Researcher: The target is a bacterial transglycosylase, possibly just one domain of it.
Target sequence: MQIFGMRKKGKPIIKCDKCNRIINKEKPKWKKVGDIEYYYLKCPRCKAVYTISATDTALRQDIKRFEEMTAKAQGRKPTEKEIQEAQELLQANVARNREIKAQYPLEIKP
Starting binder: SSFSDAIKKLVNKLSRFLGGSDQFANQLKFIALYFNDDDSPEAIEELKRRFSYIVEVLKKNGFEDIAEVVKEMFEELIEAYESGNLEDFLED

Modelled complex:
Amino acid sequence: MQIFGMRKKGKPIIKCDKCNRIINKEKPKWKKVGDIEYYYLKCPRCKAVYTISATDTALRQDIKRFEEMTAKAQGRKPTEKEIQEAQELLQANVARNREIKAQYPLEIKP
Amino acid sequence: SSFSDAIKKLVNKLSRFLGGSDQFANQLKFIALYFNDDDSPEAIEELKRRFSYIVEVLKKNGFEDIAEVVKEMFEELIEAYESGNLEDFLED
């Protein structure tokens, strides 16, 4: 999946890597295989698959910690400690997502 | 404020792009809470730093496509705010 510059008003142009079809209008799809939940884009022309995220149960639980932090901070400014915890969770969660994507690549038949 | 509304709409647009995945959208929503009703120059510079941090974390972890979308949409929001054209950013 390629981001090919910005059009007027900041709408990125997203192209399929294999056939160069513009795929901006495609909605991400969801699939679960075993314990892994995937969000992905599929090119409607050449059927190439581009995985956006892959999560397991442990990672999904850690992602819910942001929901809890958001709920605690609703209606007020987050504390410096809450901001630091959120940044640490972001870094850890994104790194885990990458590891799951690499270890369990999504396979979708045409 | 109109700036706070624009941040909320940016987060919603990114959530739709990400397929409603809570993983990235929730992290962006948390940052949006920081700027509830605060659009002072100091708050805007803080917001810029925090979005840059998110973009760098995504890039370092192989989510360059997502990082570029986040970066470009945020830069458009800031440009629209500084030029008084927030409605242009959020239309369509």

Modeller: Nothing here is measured: the structures and every effect on binding are computed predictions.

Researcher: In a hypothetical where the starting design, our first baseline, acquires G19K + Y34K, which direction would binding move?

Modeller: Downward, most likely, and by a large margin. In the baseline, G19 sits in the loop after helix 1, just within reach of the target's P28 and Y39. Y34, on helix 2, lies against the target's K77, P78 and I83. The variant has no dependable predicted placement, so there are no new contacts to explain the drop. The baseline stays.

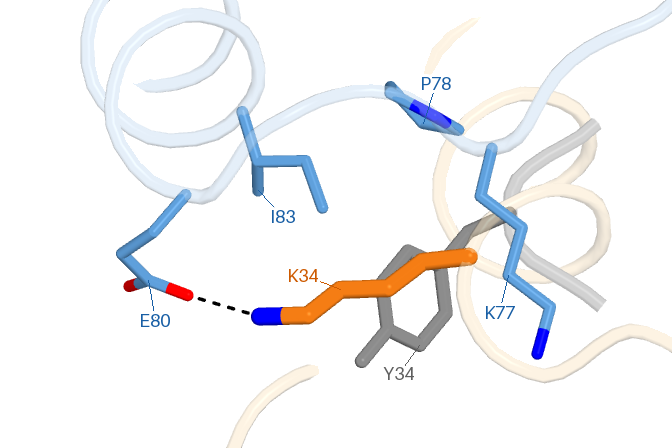
Close-up of Y34K, with the old side chain gray, the new one orange and the target's K77, P78, E80 and I83 blue. Each close-up shows one of several predicted models, with close polar atoms joined by dashes; the description keeps to bonds found in a majority of the models.

Researcher: Relative to the baseline, would L18V + F24M + D38P + D65N be expected to raise or lower binding?

Modeller: Lower it, most likely, and severely. All four binder residues start at the edge of the contact: L18 near the target's P28 and I52, F24 near I52, S53 and V94, D38 near K77, and D65 near M1 and I3. Again the model finds no trustworthy pose, so the blame can't be assigned to any one of them. A proline at 38 may strain the loop, but that is only an inference. The baseline is unchanged.

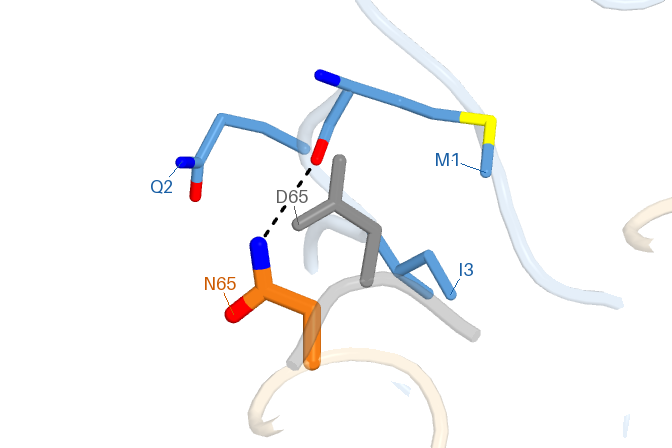
Close-up of D65N beside the target's M1, Q2 and I3.

Researcher: Should F17Y + S21A go into the affinity-maturation round?

Modeller: Optional; predicted binding seems about the same. F17, on helix 1, packs against the target's I14, while Y17 leans on P12 instead. At loop position 21, serine and alanine both rest on the target's Y39. Tyrosine keeps the aromatic ring, which probably explains the tolerance. Neither substitution is carried forward.

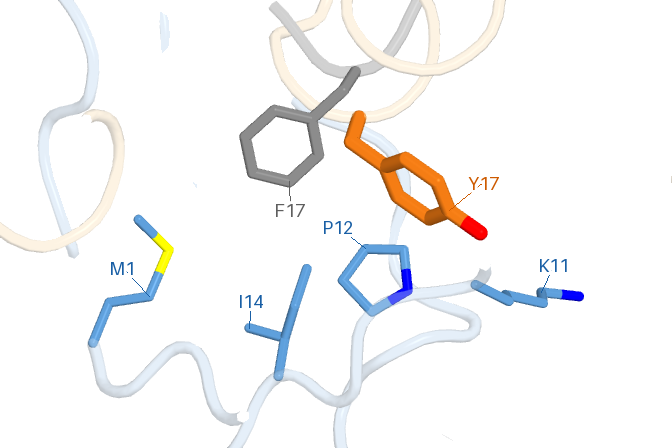
Close-up of F17Y, with the target's M1, K11, P12 and I14.

Researcher: If the baseline acquires Q27Y + L33N + Y53F + F63E, which direction would binding move?

Modeller: Upward, most likely. On helix 2, Q27 touches the target's F66 and L90; Y27 keeps both and adds packing and an H-bond with Q87. L33 gives up its packing on T70, and N33 makes only slight contacts. On helix 3, F53 loses Y53's H-bonds but still packs on Q87, L90 and Q91. In the next loop, F63 trades broad packing for E63's salt bridge with the target's K101, a sensible pairing of opposite charges. The pose also shifts, so the gain belongs to the group. All four become part of the new baseline.

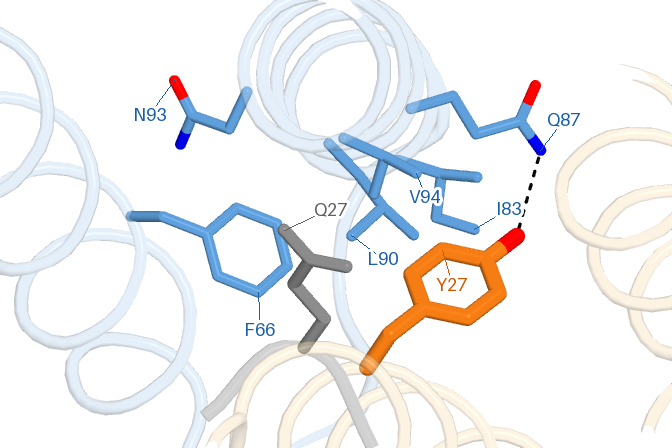
Close-up of Q27Y among the target's F66, I83, Q87, L90, N93 and V94.

Researcher: Would Y27E + N61H + E76M + D92L be expected to raise or lower binding?

Modeller: Lower it, most likely, by a wide margin. Y27 is now packed on the target's F66, Q87 and L90. N61, on helix 3, packs on V94 and R98; E76, on helix 4, H-bonds to the backbone of K8; D92, at the tail, lies near K9 and G10. The variant's placement can't be trusted. Swapping an aromatic ring for a charge at 27 is a plausible cause, though unproven within this group. The baseline holds.

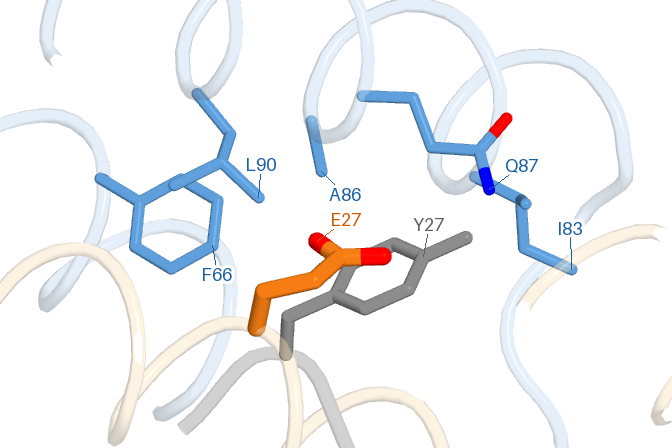
Close-up of Y27E, with the target's F66, I83, A86, Q87 and L90.

Researcher: Should Y27W + E72D + E76S go into the affinity-maturation round?

Modeller: No; the group seems to undermine predicted binding, though not drastically. W27 packs more widely, adding the target's I83 and A86, but loses Y27's H-bond to Q87. On helix 4, D72 drops a faint contact with G5 and R7, while S76 keeps the H-bond to K8's backbone but not the packing. The lost polar contact at 27 may matter more than the added bulk. The baseline keeps Y27, E72 and E76.

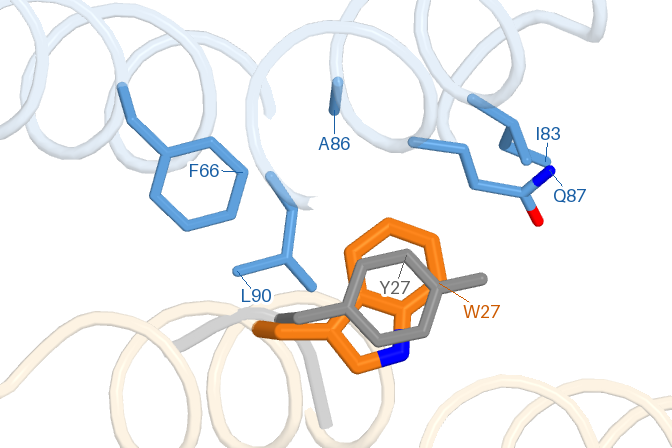
Close-up of Y27W, with the target's F66, I83, A86, Q87 and L90.

Researcher: In a hypothetical where the baseline acquires G19K + Y34K + R50Y, which direction would binding move?

Modeller: Upward, most likely. Y34 packs on the target's K77 and P78; K34 packs on P78 and I83 and forms a salt bridge with E80. R50, on helix 3, held that salt bridge before, and Y50 keeps only the packing on I83. K19 has no steady contact. So the charge pairing passes from position 50 to 34, which likely suits acidic E80. G19K + Y34K looked harmful in the starting design, so their effect seems to depend on the surroundings. All three join the baseline.

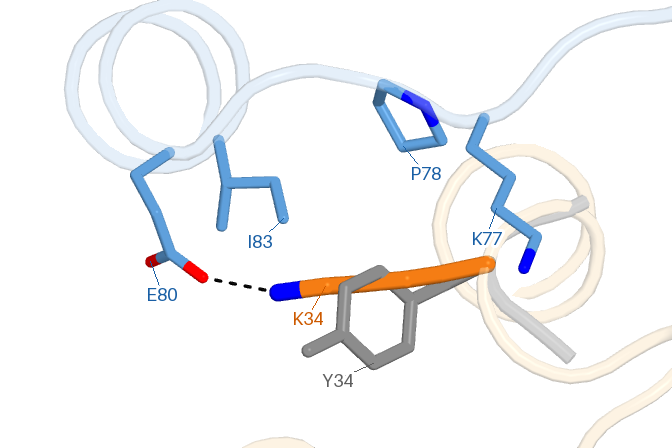
Close-up of Y34K, with the target's K77, P78, E80 and I83.

Researcher: Relative to this baseline, would I31W + K34W be expected to raise or lower binding?

Modeller: Lower it, most likely, and heavily. I31, on helix 2, packs on the target's I83, but W31 finds no steady partner. W34 packs on R76, K77 and P78, yet gives up K34's salt bridge with E80. New H-bonds from the binder's R16 and E76 to the target's backbone don't rescue the design. An uncharged ring can't replace lysine's charge pairing, which probably contributes. The baseline stays put.

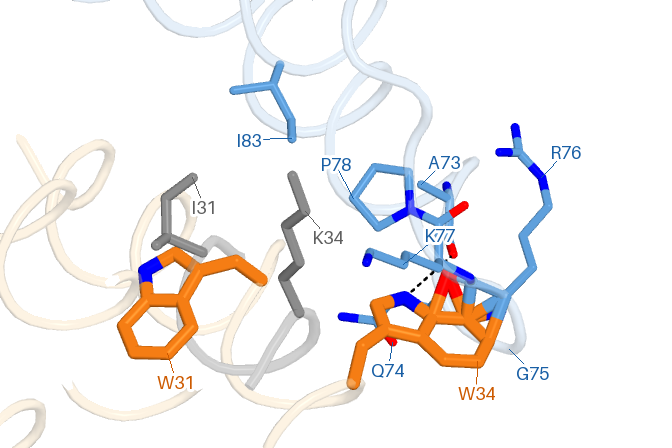
Close-up of I31W and K34W, with the target's A73, Q74, G75, R76, K77, P78 and I83.

Researcher: Should E46R + Y50W go into the affinity-maturation round?

Modeller: No; the pair seems to undermine predicted binding badly. E46, on helix 3, sits uncomfortably close to the target's E80, a like charge, and R46 removes that clash while making little contact. W50 still packs on I83, as Y50 does. On paper little is lost, so the contacts don't explain this result. E46 and Y50 remain.

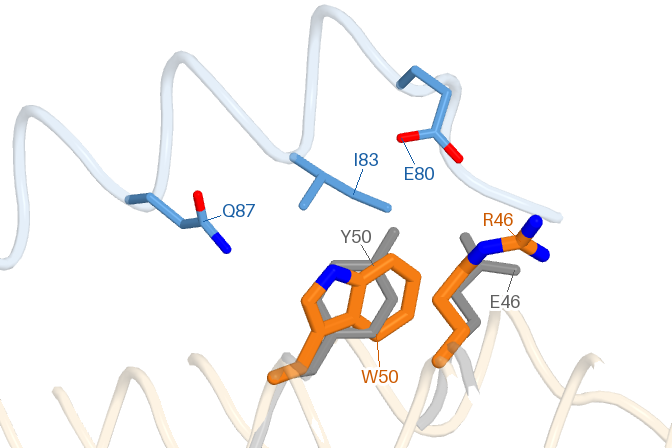
Close-up of E46R and Y50W, with the target's E80, I83 and Q87.

Researcher: If the baseline acquires F17E + F30H, which direction would binding move?

Modeller: Downward, most likely, and far. F17 packs on the target's P12 and I14. F30, on helix 2, is buried among T70, A73, P78, E82, I83 and A86. With both changed, no reliable pose emerges. Putting a charge at 17 and a more polar ring at 30 likely suits these mostly nonpolar surroundings poorly, but the two effects can't be separated. Both phenylalanines stay in the baseline.

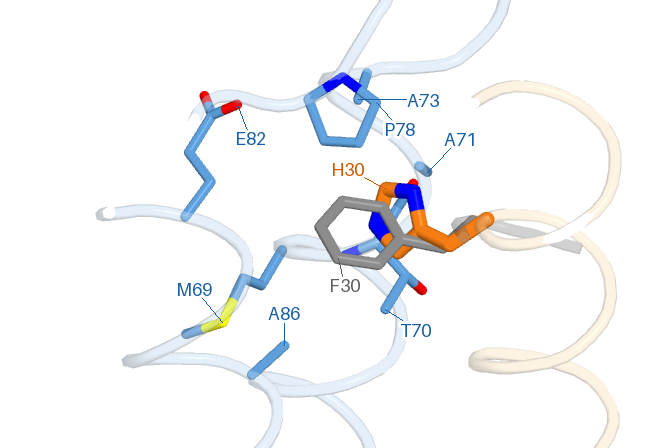
Close-up of F30H, the variant laid onto the earlier design's pose, with the target's M69, T70, A71, A73, P78, E82 and A86.

Researcher: Would F24V + I54W be expected to raise or lower binding?

Modeller: Lower it, most likely, by a large amount. F24, on helix 2, now packs on the target's L90 and V94, and the smaller V24 only grazes them. On helix 3, I54 has a light contact with L90, which W54 loses. Less side chain at 24 probably means less nonpolar packing. New contacts from the binder's M73 and E76 to G10 don't compensate. The baseline is kept.

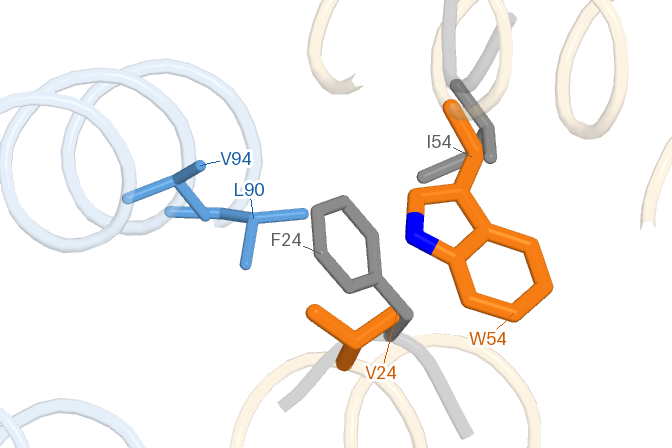
Close-up of F24V and I54W, with the target's L90 and V94.

Researcher: Should I31W + E46D + Y50F go into the affinity-maturation round?

Modeller: No; predicted binding seems to suffer greatly. W31 does keep I31's packing on the target's I83, and D46 gains a salt bridge with K77. But F50 loses Y50's hold on I83, and the neighboring F30 loses its packing on E82, I83 and A86. That wider loss of packing is the likeliest reason, and the new salt bridge doesn't offset it. Nothing is carried forward.

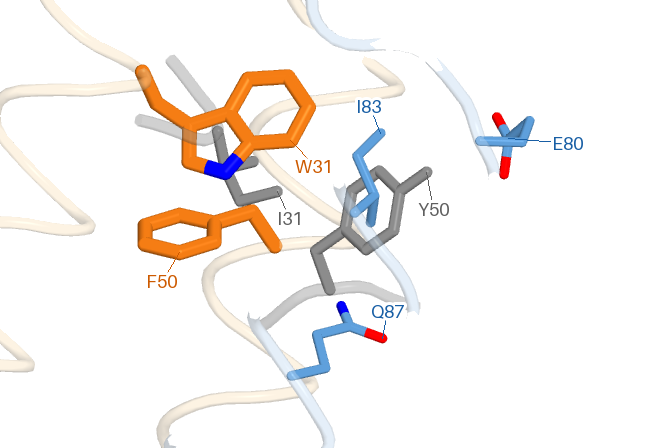
Close-up of I31W and Y50F, with the target's E80, I83 and Q87.

Researcher: In a hypothetical where the baseline acquires F30Y + N61D + D65Y, which direction would binding move?

Modeller: Probably nowhere; it stays about flat. Y30 keeps most of F30's packing, losing only the target's E82. D61 holds V94 but drops R98, and Y65, on helix 4, packs on I3 just as D65 does. K34's salt bridge with E80 disappears, yet the ranking hardly moves. Keeping a large aromatic at 30 probably helps. The baseline retains F30, N61 and D65.

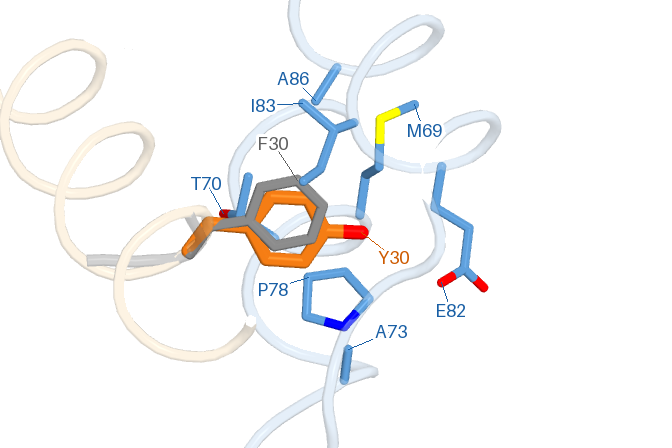
Close-up of F30Y, with the target's M69, T70, A73, P78, E82, I83 and A86.

Researcher: Relative to the baseline, would S21Q + F30M be expected to raise or lower binding?

Modeller: Raise it, most likely. Q21, like S21, only brushes the target's I52. M30 still packs on T70, A73, P78 and I83, though it leaves E82 and A86. Meanwhile the binder's K19 gains H-bonds to the backbone of the target's N24 and E26. Methionine is nonpolar and flexible, which probably lets it fit this pocket. The two substitutions aren't tested apart, so they share the credit, and both enter the baseline.

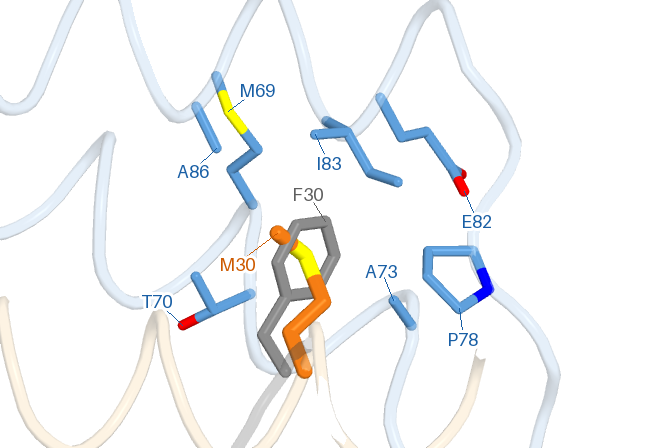
Close-up of F30M, with the target's M69, T70, A73, P78, E82, I83 and A86.

Researcher: Should V57T + E68K go into the affinity-maturation round?

Modeller: Optional; predicted binding seems about unchanged. V57, on helix 3, packs on the target's Q91 and V94, and T57 keeps only Q91. Position 68, on helix 4, has no steady target contact with either residue. The binder's N26 gains an H-bond to E67, which may offset the lost packing. The baseline keeps V57 and E68.

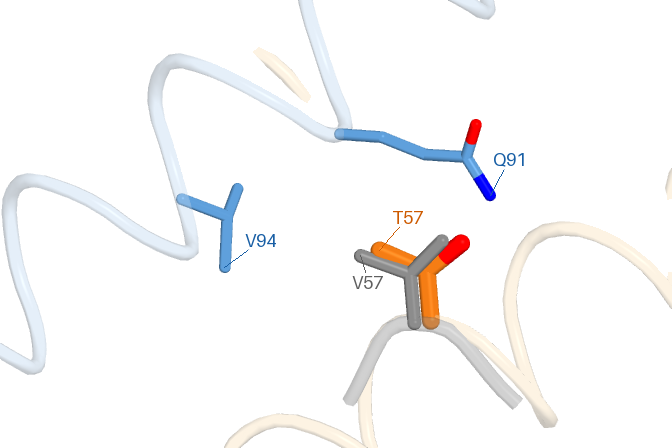
Close-up of V57T, with the target's Q91 and V94.

Researcher: If the baseline acquires Q23R + N26Q, which direction would binding move?

Modeller: Downward, most likely, by a clear but not extreme step. Q23, on helix 2, packs on the target's I63, F66 and L90 and H-bonds to N93. R23 packs on I63, F66 and N93, but loses L90 and the H-bond. Position 26 makes only light contacts either way. The loss at 23 is the likelier cause, though the pair isn't separated. Q23 and N26 stay.

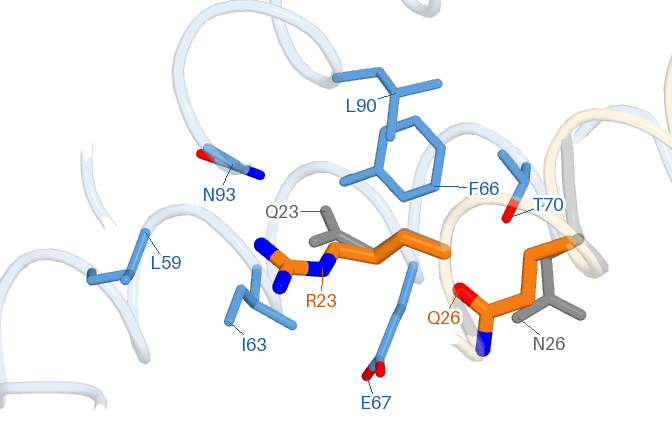
Close-up of Q23R and N26Q, with the target's L59, I63, F66, E67, T70, L90 and N93.

Researcher: Would M30R + I31V + K34L + F53Y be expected to raise or lower binding?

Modeller: Lower it, most likely, and drastically. R30 H-bonds to the target's T70 but loses A73, P78 and I83. V31 loses I83, and L34 loses the salt bridge with E80. Y53 regains an H-bond to Q87's backbone but no longer packs on Q91. The pose shifts too, so no single culprit emerges; a charge replacing nonpolar M30 is one plausible contributor. The baseline is untouched.

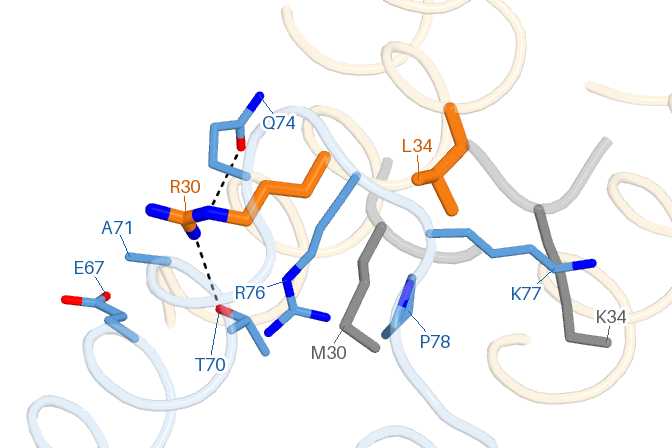
Close-up of M30R and K34L, with the target's E67, T70, A71, Q74, R76, K77 and P78.

Researcher: Should V57T + M73Q + D92H go into the affinity-maturation round?

Modeller: Optional; predicted binding seems about the same. T57 again keeps Q91 and loses V94. On helix 4, Q73 gives up M73's packing on the target's P12, while H92 packs on K9, which D92 barely reaches. N26 again H-bonds to E67. These small gains and losses may simply cancel. None is adopted, so the baseline with S21Q + F30M is the overall best, predicted to bind far better than the starting design.

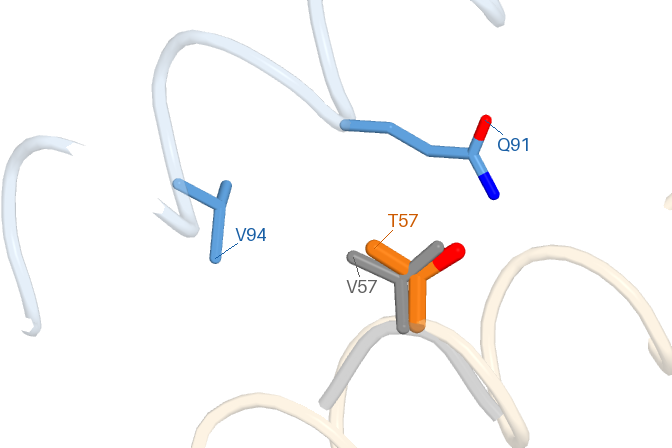
Close-up of V57T, with the target's Q91 and V94.

Researcher: What is its sequence, and what does this target want from a binder?

Modeller: Final design: SSFSDAIKKLVNKLSRFLKGQDQFANYLKMIANKFNDDDSPEAIEELKRYFSFIVEVLKKNGEEDIAEVVKEMFEELIEAYESGNLEDFLED

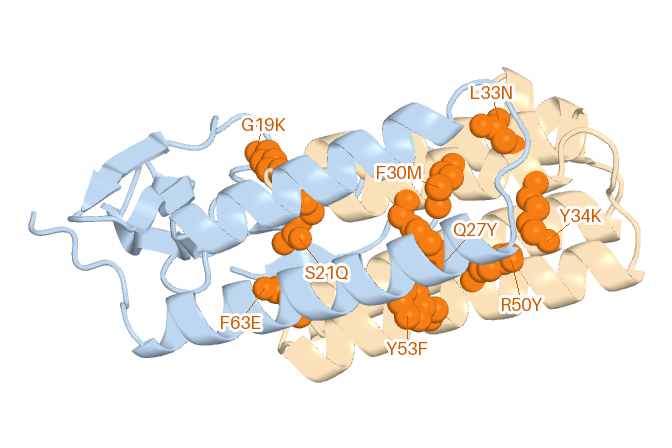
The whole final complex, with the target pale blue, the binder pale orange and the side chains that differ from the start shown as orange spheres.

Modeller: The predictions favor a binder whose helix 2 carries much of the interface. Position 27 favors tyrosine, which combines a ring with an H-bond to the target's Q87; the groups with glutamate or tryptophan there do worse. Position 30 wants a large, mainly nonpolar side chain: methionine is in the best design, tyrosine is tolerated in place of phenylalanine, and the groups with histidine or arginine fail. Position 34 favors lysine facing E80, at least in the later designs. Glutamine at 23, phenylalanine at 24 and isoleucine at 31 are best left alone, since every group changing them is predicted to be worse.

On helix 3, tyrosine at 50 and phenylalanine at 53 look suitable, and E63, in the loop beyond, pairs with K101. Position 57 accepts valine or threonine. E46 is a puzzle: both groups that change it lose badly, despite its closeness to E80. At 17, an aromatic ring looks safer than a charge.

So avoid charges in the nonpolar pockets, extra bulk at 31, and trading away the partner of E80. Most substitutions are tested in groups, so these are leanings, not rules.